Side-chain replacements in a minibinder against arylacetamide deacetylase

The starting design was a 63-residue minibinder that lay against its target, an arylacetamide deacetylase from Pentapetalae, through one strand and two helices. All structures and binding outcomes here are computational estimates, and none has been measured.

Target sequence: MLLLFLLTTGKLRSTLSQPHMKIQWLLSNGIASHSNGDGPEPWLNNHADFHRVFLGGDSSGANIAHNLAMAAGNPETGLDIGLLGIALVHPYFWGSVPIGSEAGYPDDKFLVNRGYVDRVWPFICPSNPDNDDPRVNPVAEGAPSLAGLGCKRVLVCVAEHDVLKDRGRLYYEALSRSGWMGVAEIFETRGEHHGFHCYFLEREKSKELTQRLAAFYKTDAPRF

Starting design: MKKGKIHIFKYDDEKEIEERMEEEEKSKYDIVIFPIYEPSEPVDKEELERIKKFLERLLEVLI

Predicted starting complex, target first:
Amino acid sequence: MLLLFLLTTGKLRSTLSQPHMKIQWLLSNGIASHSNGDGPEPWLNNHADFHRVFLGGDSSGANIAHNLAMAAGNPETGLDIGLLGIALVHPYFWGSVPIGSEAGYPDDKFLVNRGYVDRVWPFICPSNPDNDDPRVNPVAEGAPSLAGLGCKRVLVCVAEHDVLKDRGRLYYEALSRSGWMGVAEIFETRGEHHGFHCYFLEREKSKELTQRLAAFYKTDAPRF
Amino acid sequence: MKKGKIHIFKYDDEKEIEERMEEEEKSKYDIVIFPIYEPSEPVDKEELERIKKFLERLLEVLI
């Protein structure tokens, strides 16, 4: 099994105007060059199962994992990484029109609130500051069909008190209705906030999420 | 017992990635972290360490 975990560290600023292109280049040269077992990296050739490649990410890393999987499903991109699945933990998706509980989040109670999230994408991508850009809103009108997602399995994880939760649910529902030829799963954690599994590693809810992710990867993992 | 290790790529330069991947210990990794850094943004080391600890526990459950 080869698990690639995509994360963005620090404050997101200005580079996400072309984030998937830079990551596509790194993944195309790194993983795709190894898909036949003759790539330049001996440790990937010797120890990786290129039939069982997963992308994982949380928050903005989950957004990038989704957009890479869309690119992998589009033959025009030339990205041929053979993804089996993606795990999207508390994914960063948004939109210009509030949905569900988004209007009910107080601006002053959380580090991440609706007012903050409205400003993130315009800050990251000033060339197209629209929160309905398909890179941040994959279910927007005119967005590429989710049926084209270039993997076979998706796990979406959401947290009850995460401002992003309803965008994660909407993504799961839209993917499930798209005619996509794969299996979508959703895992909801009650009583927890965005990124709780990293901030509060010892909580039972964090252990449950860790076990759920492991079960997702293990269903298609090599036997021990 | 399966030996699992976590490798963290700090660079978006292909040459630096190649130089770091020549070490014998890299041939034993089951999980590869690909952190994406903004060249103009500071690295949040505390966030990175929290994520690393989470991934180490995920690896323990996978084994």

The binder's second strand paired with the target's N-terminal strand, with V32, F34 and I36 forming backbone hydrogen bonds to target L3, F5 and L7. In the first helix, E14 rested on target W25, and M21 on target E41, W43 and L44. The second helix laid F54, L58, V61 and L62 along a largely nonpolar surface between target H197 and K218. This design was the first lead. Below, residues belong to the binder unless marked as the target's.

1. D12M in a loop and L62Q in the second helix were predicted to weaken binding. D12 had only grazed target K22, whereas L62 had packed against target M1, A214 and K218. The candidate could not be placed reliably, but polar glutamine may have suited that patch poorly.

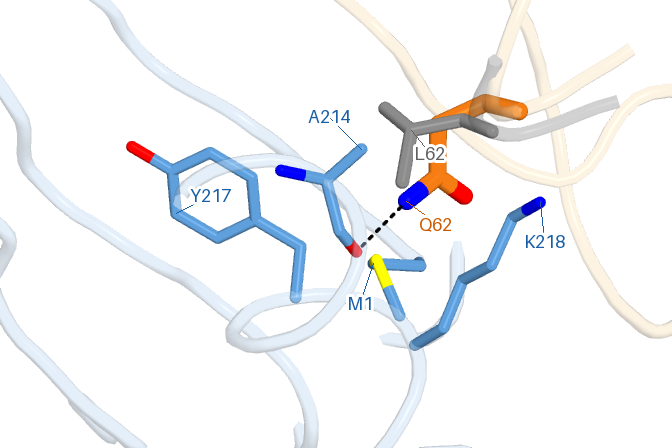
L62Q is shown with target M1, A214, Y217 and K218, with the old side chain gray, the new one orange and target residues blue. Dashes in these pictures mark polar contacts in a single prediction; a bond that most other predictions lack is treated as absent in the text.

2. With L58Y and L62M, both in the second helix, computed binding went down. L58 had sat against target T210, L213 and A214, next to the site of L62. No dependable pose emerged, so crowding by the larger tyrosine was only a possibility.

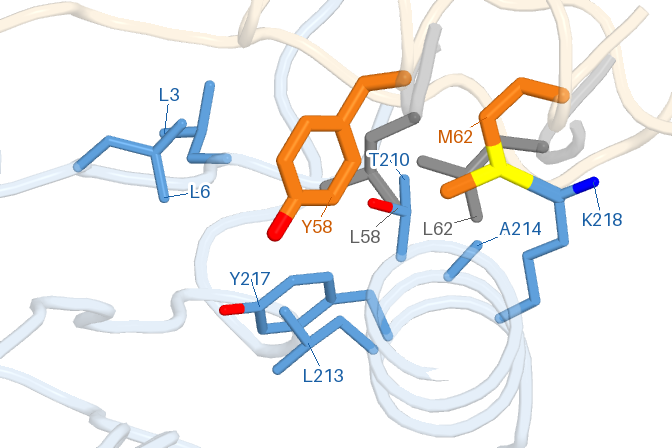
L58Y and L62M appear with target T210, L213, A214, Y217 and K218.

3. The predicted effect of S27Y and F54V was negative. Loop residue S27 had made a backbone hydrogen bond to target H47, and F54 had covered target H197, C198, L201 and L213. The new placement was uncertain, though valine was plausibly too small to replace the ring.

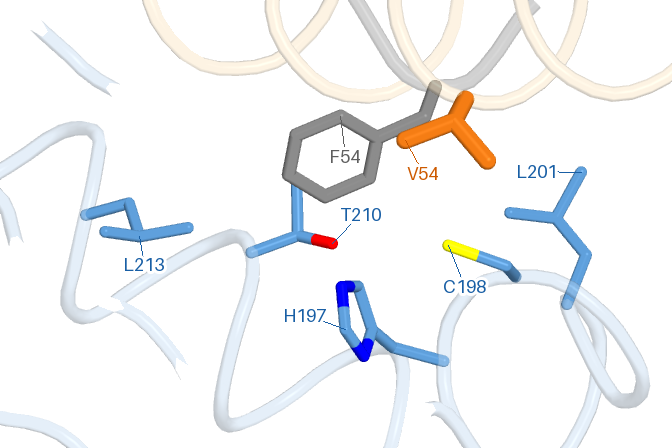
F54V is shown among target H197, C198, L201 and L213.

4. M21F and E25K in the first helix, with F34I in the pairing strand, gave far higher predicted affinity. The binder shifted: F34 had paired with target F5 and touched target L6, while I34 paired with target L3 and F5 and lay against target L2 and L4. F21 kept target W43 and L44, and K25 brushed target N46 and H47, where E25 had lacked a steady partner. Isoleucine's preference for strands may have helped, but no replacement was isolated. All three were carried forward.

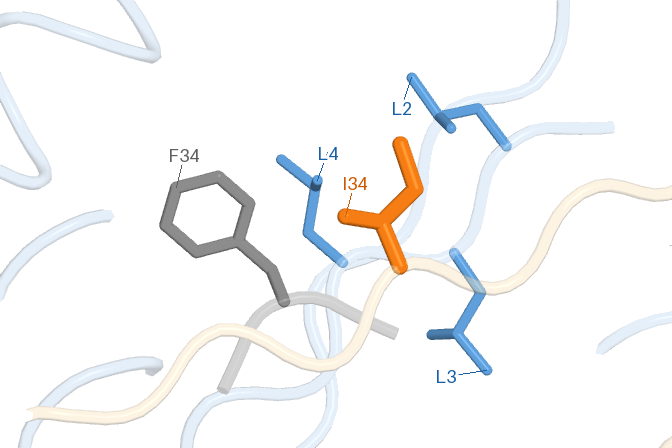
F34I is shown with target L2, L3 and L4, the old binder overlaid on the new pose.

5. E14L and I17W in the first helix left computed binding about level, and neither was kept. L14 retained target W25 and added target L26. W17 touched target L26, as I17 had, and also hydrogen-bonded to its backbone. The extra contacts brought no clear benefit.

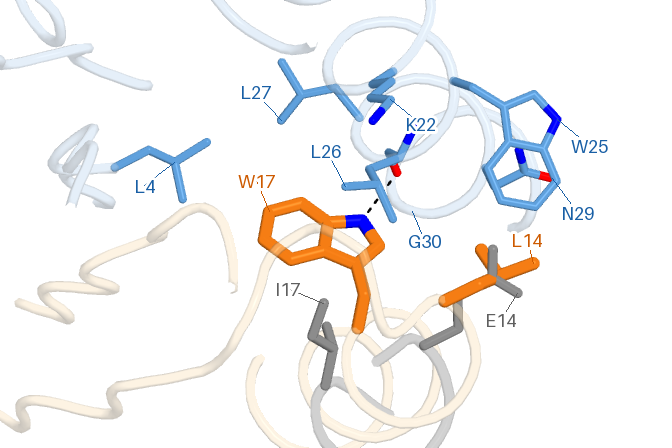
I17W and E14L appear near target K22, W25 and L26.

6. Combining E14L with R57K in the second helix sent computed binding sharply down. In the current lead, E14 touched target W25 and R57 formed a salt bridge with target E202. The candidate had no reliable pose, and since lysine preserves the positive charge, the size of the drop was unexplained.

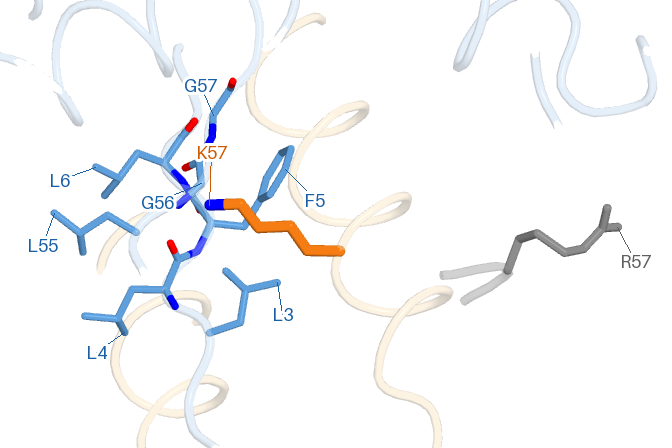
R57K is shown with target L3 to L6 and L55 to G57, the candidate overlaid on the earlier pose.

7. The loop replacements Y29N and E38D, together with R57N, had a roughly neutral predicted effect and were not adopted. The pose shifted, but position 29 still lacked a steady partner. D38 kept the hydrogen bonds to target S14 and T15, losing a backbone bond to target T9. N57 gave up the salt bridge while K53 reached target L201, suggesting that the bridge was dispensable here.

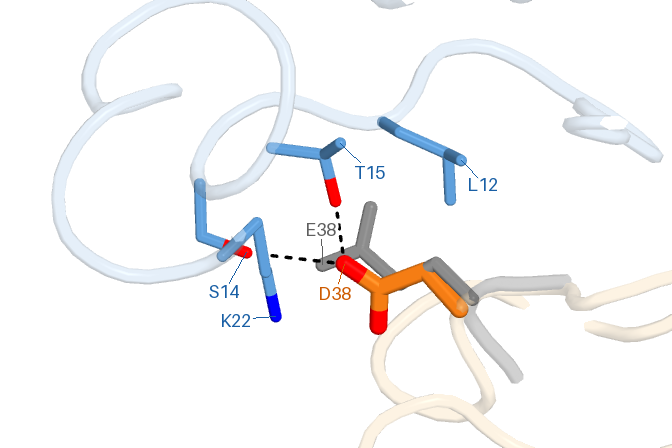
E38D is shown with target L12, S14, T15 and K22.

8. P35A in the strand and E38D were predicted to strengthen binding. Position 35 made only glancing contact before and after. D38 hydrogen-bonded to and rested on target S14, without glutamate's bonds to target T9 and T15. These contacts did not explain the gain, although removing proline may have eased the strand's geometry. This candidate became the current lead.

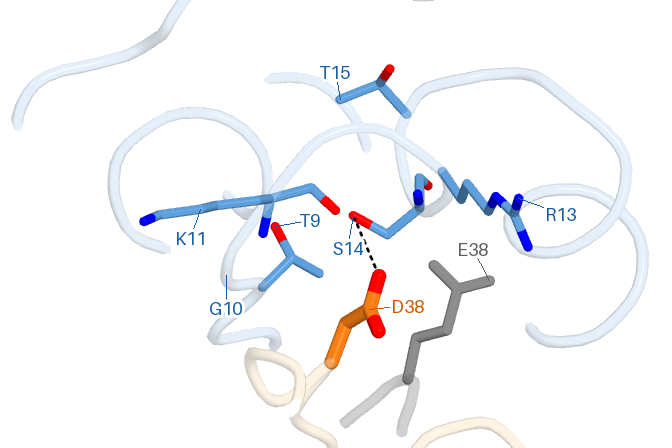
E38D appears beside target T9, K11, S14 and T15.

9. Predicted affinity was lower with D30V, just before the strand, and I33M within it. Backbone pairing at position 30 moved from target L2 to target M1 and L3, and position 33 exchanged target L4 and L6 for target L7. The shifted strand alignment may have fitted less well.

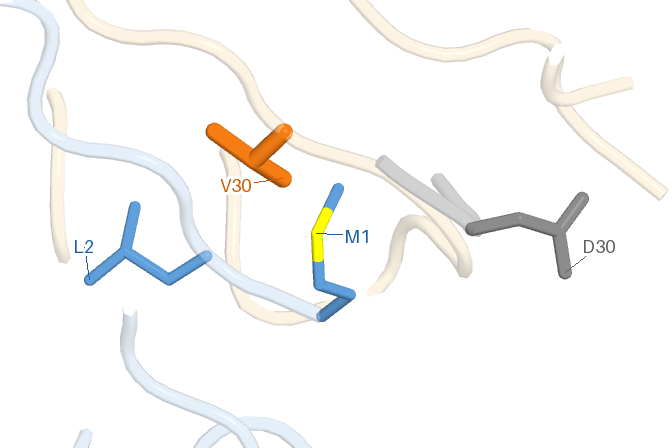
D30V is shown with target M1 and L2, the old binder overlaid on the new pose.

10. V32Y, I33V and R57H together lowered computed binding. Y32 lost valine's backbone bonds to target L2 and L4, and V33 lost isoleucine's packing against target L4 and L6. H57 touched target L201 and T210 but formed no salt bridge. Loosened strand pairing was a likely contributor.

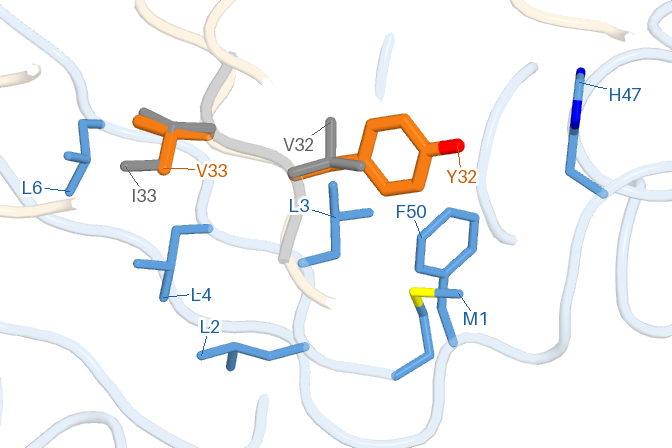
V32Y and I33V appear with target M1 to L4, L6, H47 and F50.

11. M1D at the N-terminus and E24R in the first helix had a negative predicted effect. Neither position steadily touched the target before or after, so the contacts offered no explanation.

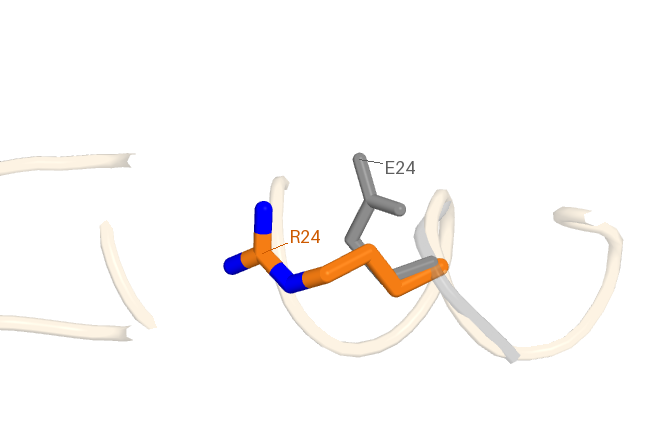
E24R is shown with no target residue near enough to draw.

12. With M1L and F54Y, predicted affinity was essentially unchanged, and the current lead stood. Position 1 remained free of steady contact. Y54 kept target H197, C198 and L201 but not target L213, suggesting that this site accepts either aromatic ring.

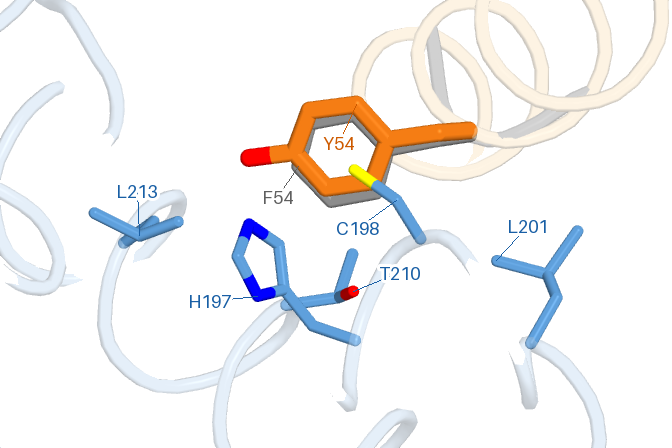
F54Y is shown among target H197, C198, L201 and L213.

13. E18L in the first helix and V61E in the second raised computed binding. E18 had touched only target W25, whereas L18 spread across target W25, L26 and N29. E61 preserved valine's contacts with target Q211, A214 and K218. Better nonpolar coverage by leucine was a plausible cause, though the two were not tested apart. Both were carried forward.

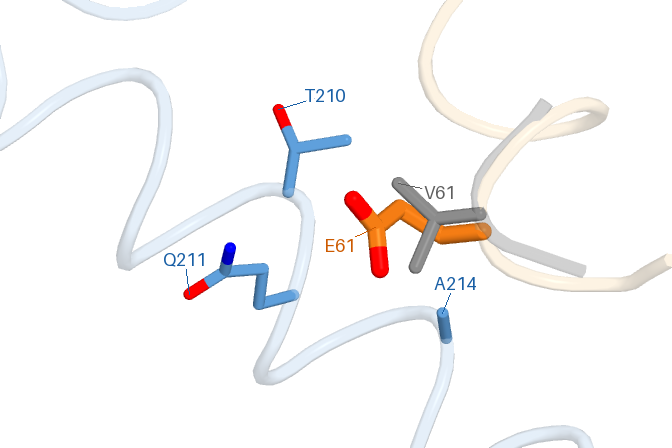
V61E appears beside target T210, Q211 and A214.

14. L18M and L62E were predicted to weaken binding. M18 kept leucine's partners and added target G30. L62 had lain against target A214, Y217 and K218, but E62 merely skimmed the last of these. As in candidate 1, a polar side chain seemed a poor substitute there.

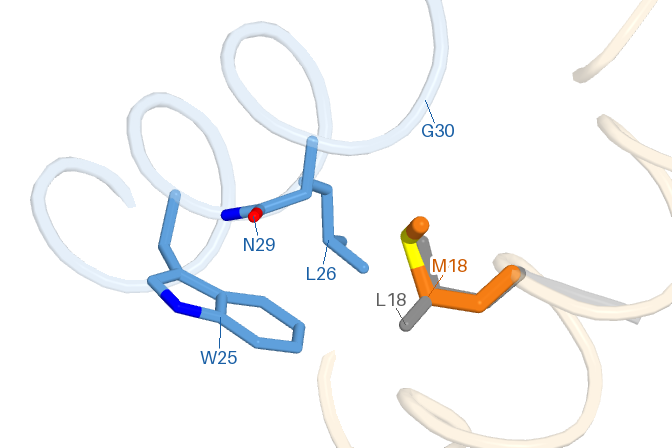
L18M is shown with target W25, L26, N29 and G30.

15. For F21Q with the loop replacement E41I, predicted affinity was far lower. In the current lead, F21 nestled among target L3, F5, G30, I31 and F50, whereas Q21 held no steady contact. Position 41 touched the target only lightly in either form, so losing the hydrophobic anchor was the likelier cause.

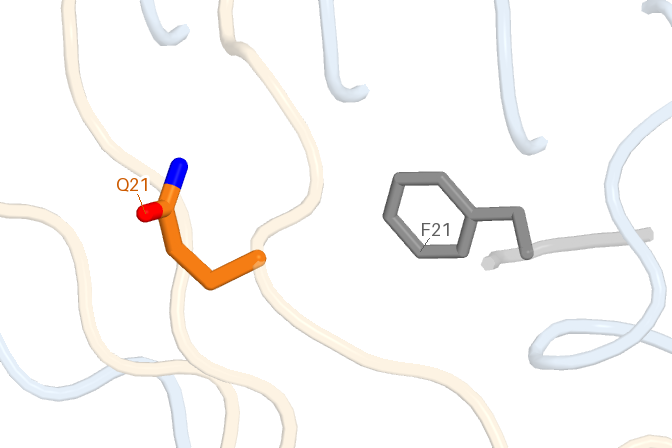
F21Q is shown with the old binder overlaid on the new pose and no target residue near enough to draw.

16. The loop replacements Y11R and D38E made little difference to computed binding and were not kept. R11 retained target P19, lost target I23 and approached the like-charged target K22. E38 traded aspartate's hydrogen bond to target T15 for backbone pairing with target T8. New contacts elsewhere, including Y37 with target T8, may have offset the losses.

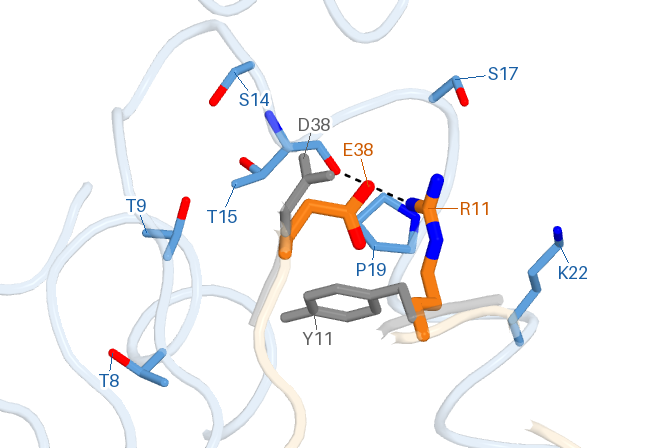
Y11R and D38E appear with target T8, T15, P19 and K22.

The best design overall was candidate 13, which carried E18L, M21F, E25K, F34I, P35A, E38D and V61E. Its predicted affinity was far higher than that of the starting design, and its interface was modelled with confidence.

Final design: MKKGKIHIFKYDDEKEILERFEEEKKSKYDIVIIAIYDPSEPVDKEELERIKKFLERLLEELI

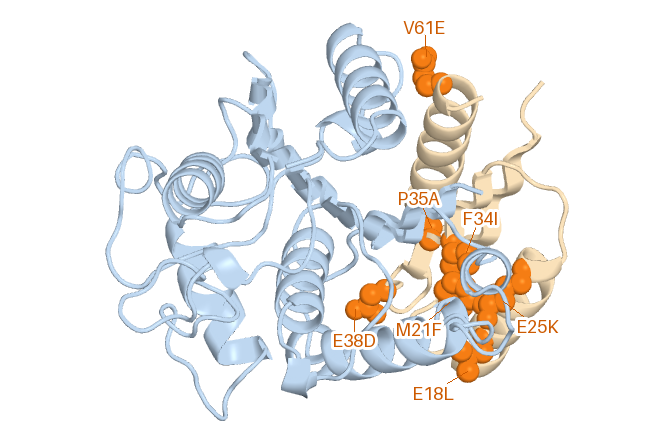
The final complex is shown with the target pale blue, the binder pale orange and side chains that differ from the start as orange spheres.

The predictions favored a binder strand paired along target L2 to T8, with branched nonpolar side chains at V32, I33, I34 and I36. On the first helix, they favored a large hydrophobic residue at position 21, reaching target L3, F5, I31 and F50, and leucine at position 18 against target W25 and L26. On the second, they favored an aromatic ring at position 54 and leucines at 58 and 62, facing target H197 to K218. Glutamate was accommodated at position 61, and either acidic residue appeared acceptable at 38.

Because replacements were always combined, the cautions for single positions are inferences. The predictions argued against polar side chains at positions 21 and 62, a small one at 54, tyrosine at 32 or 58, and changes that loosen the strand pairing.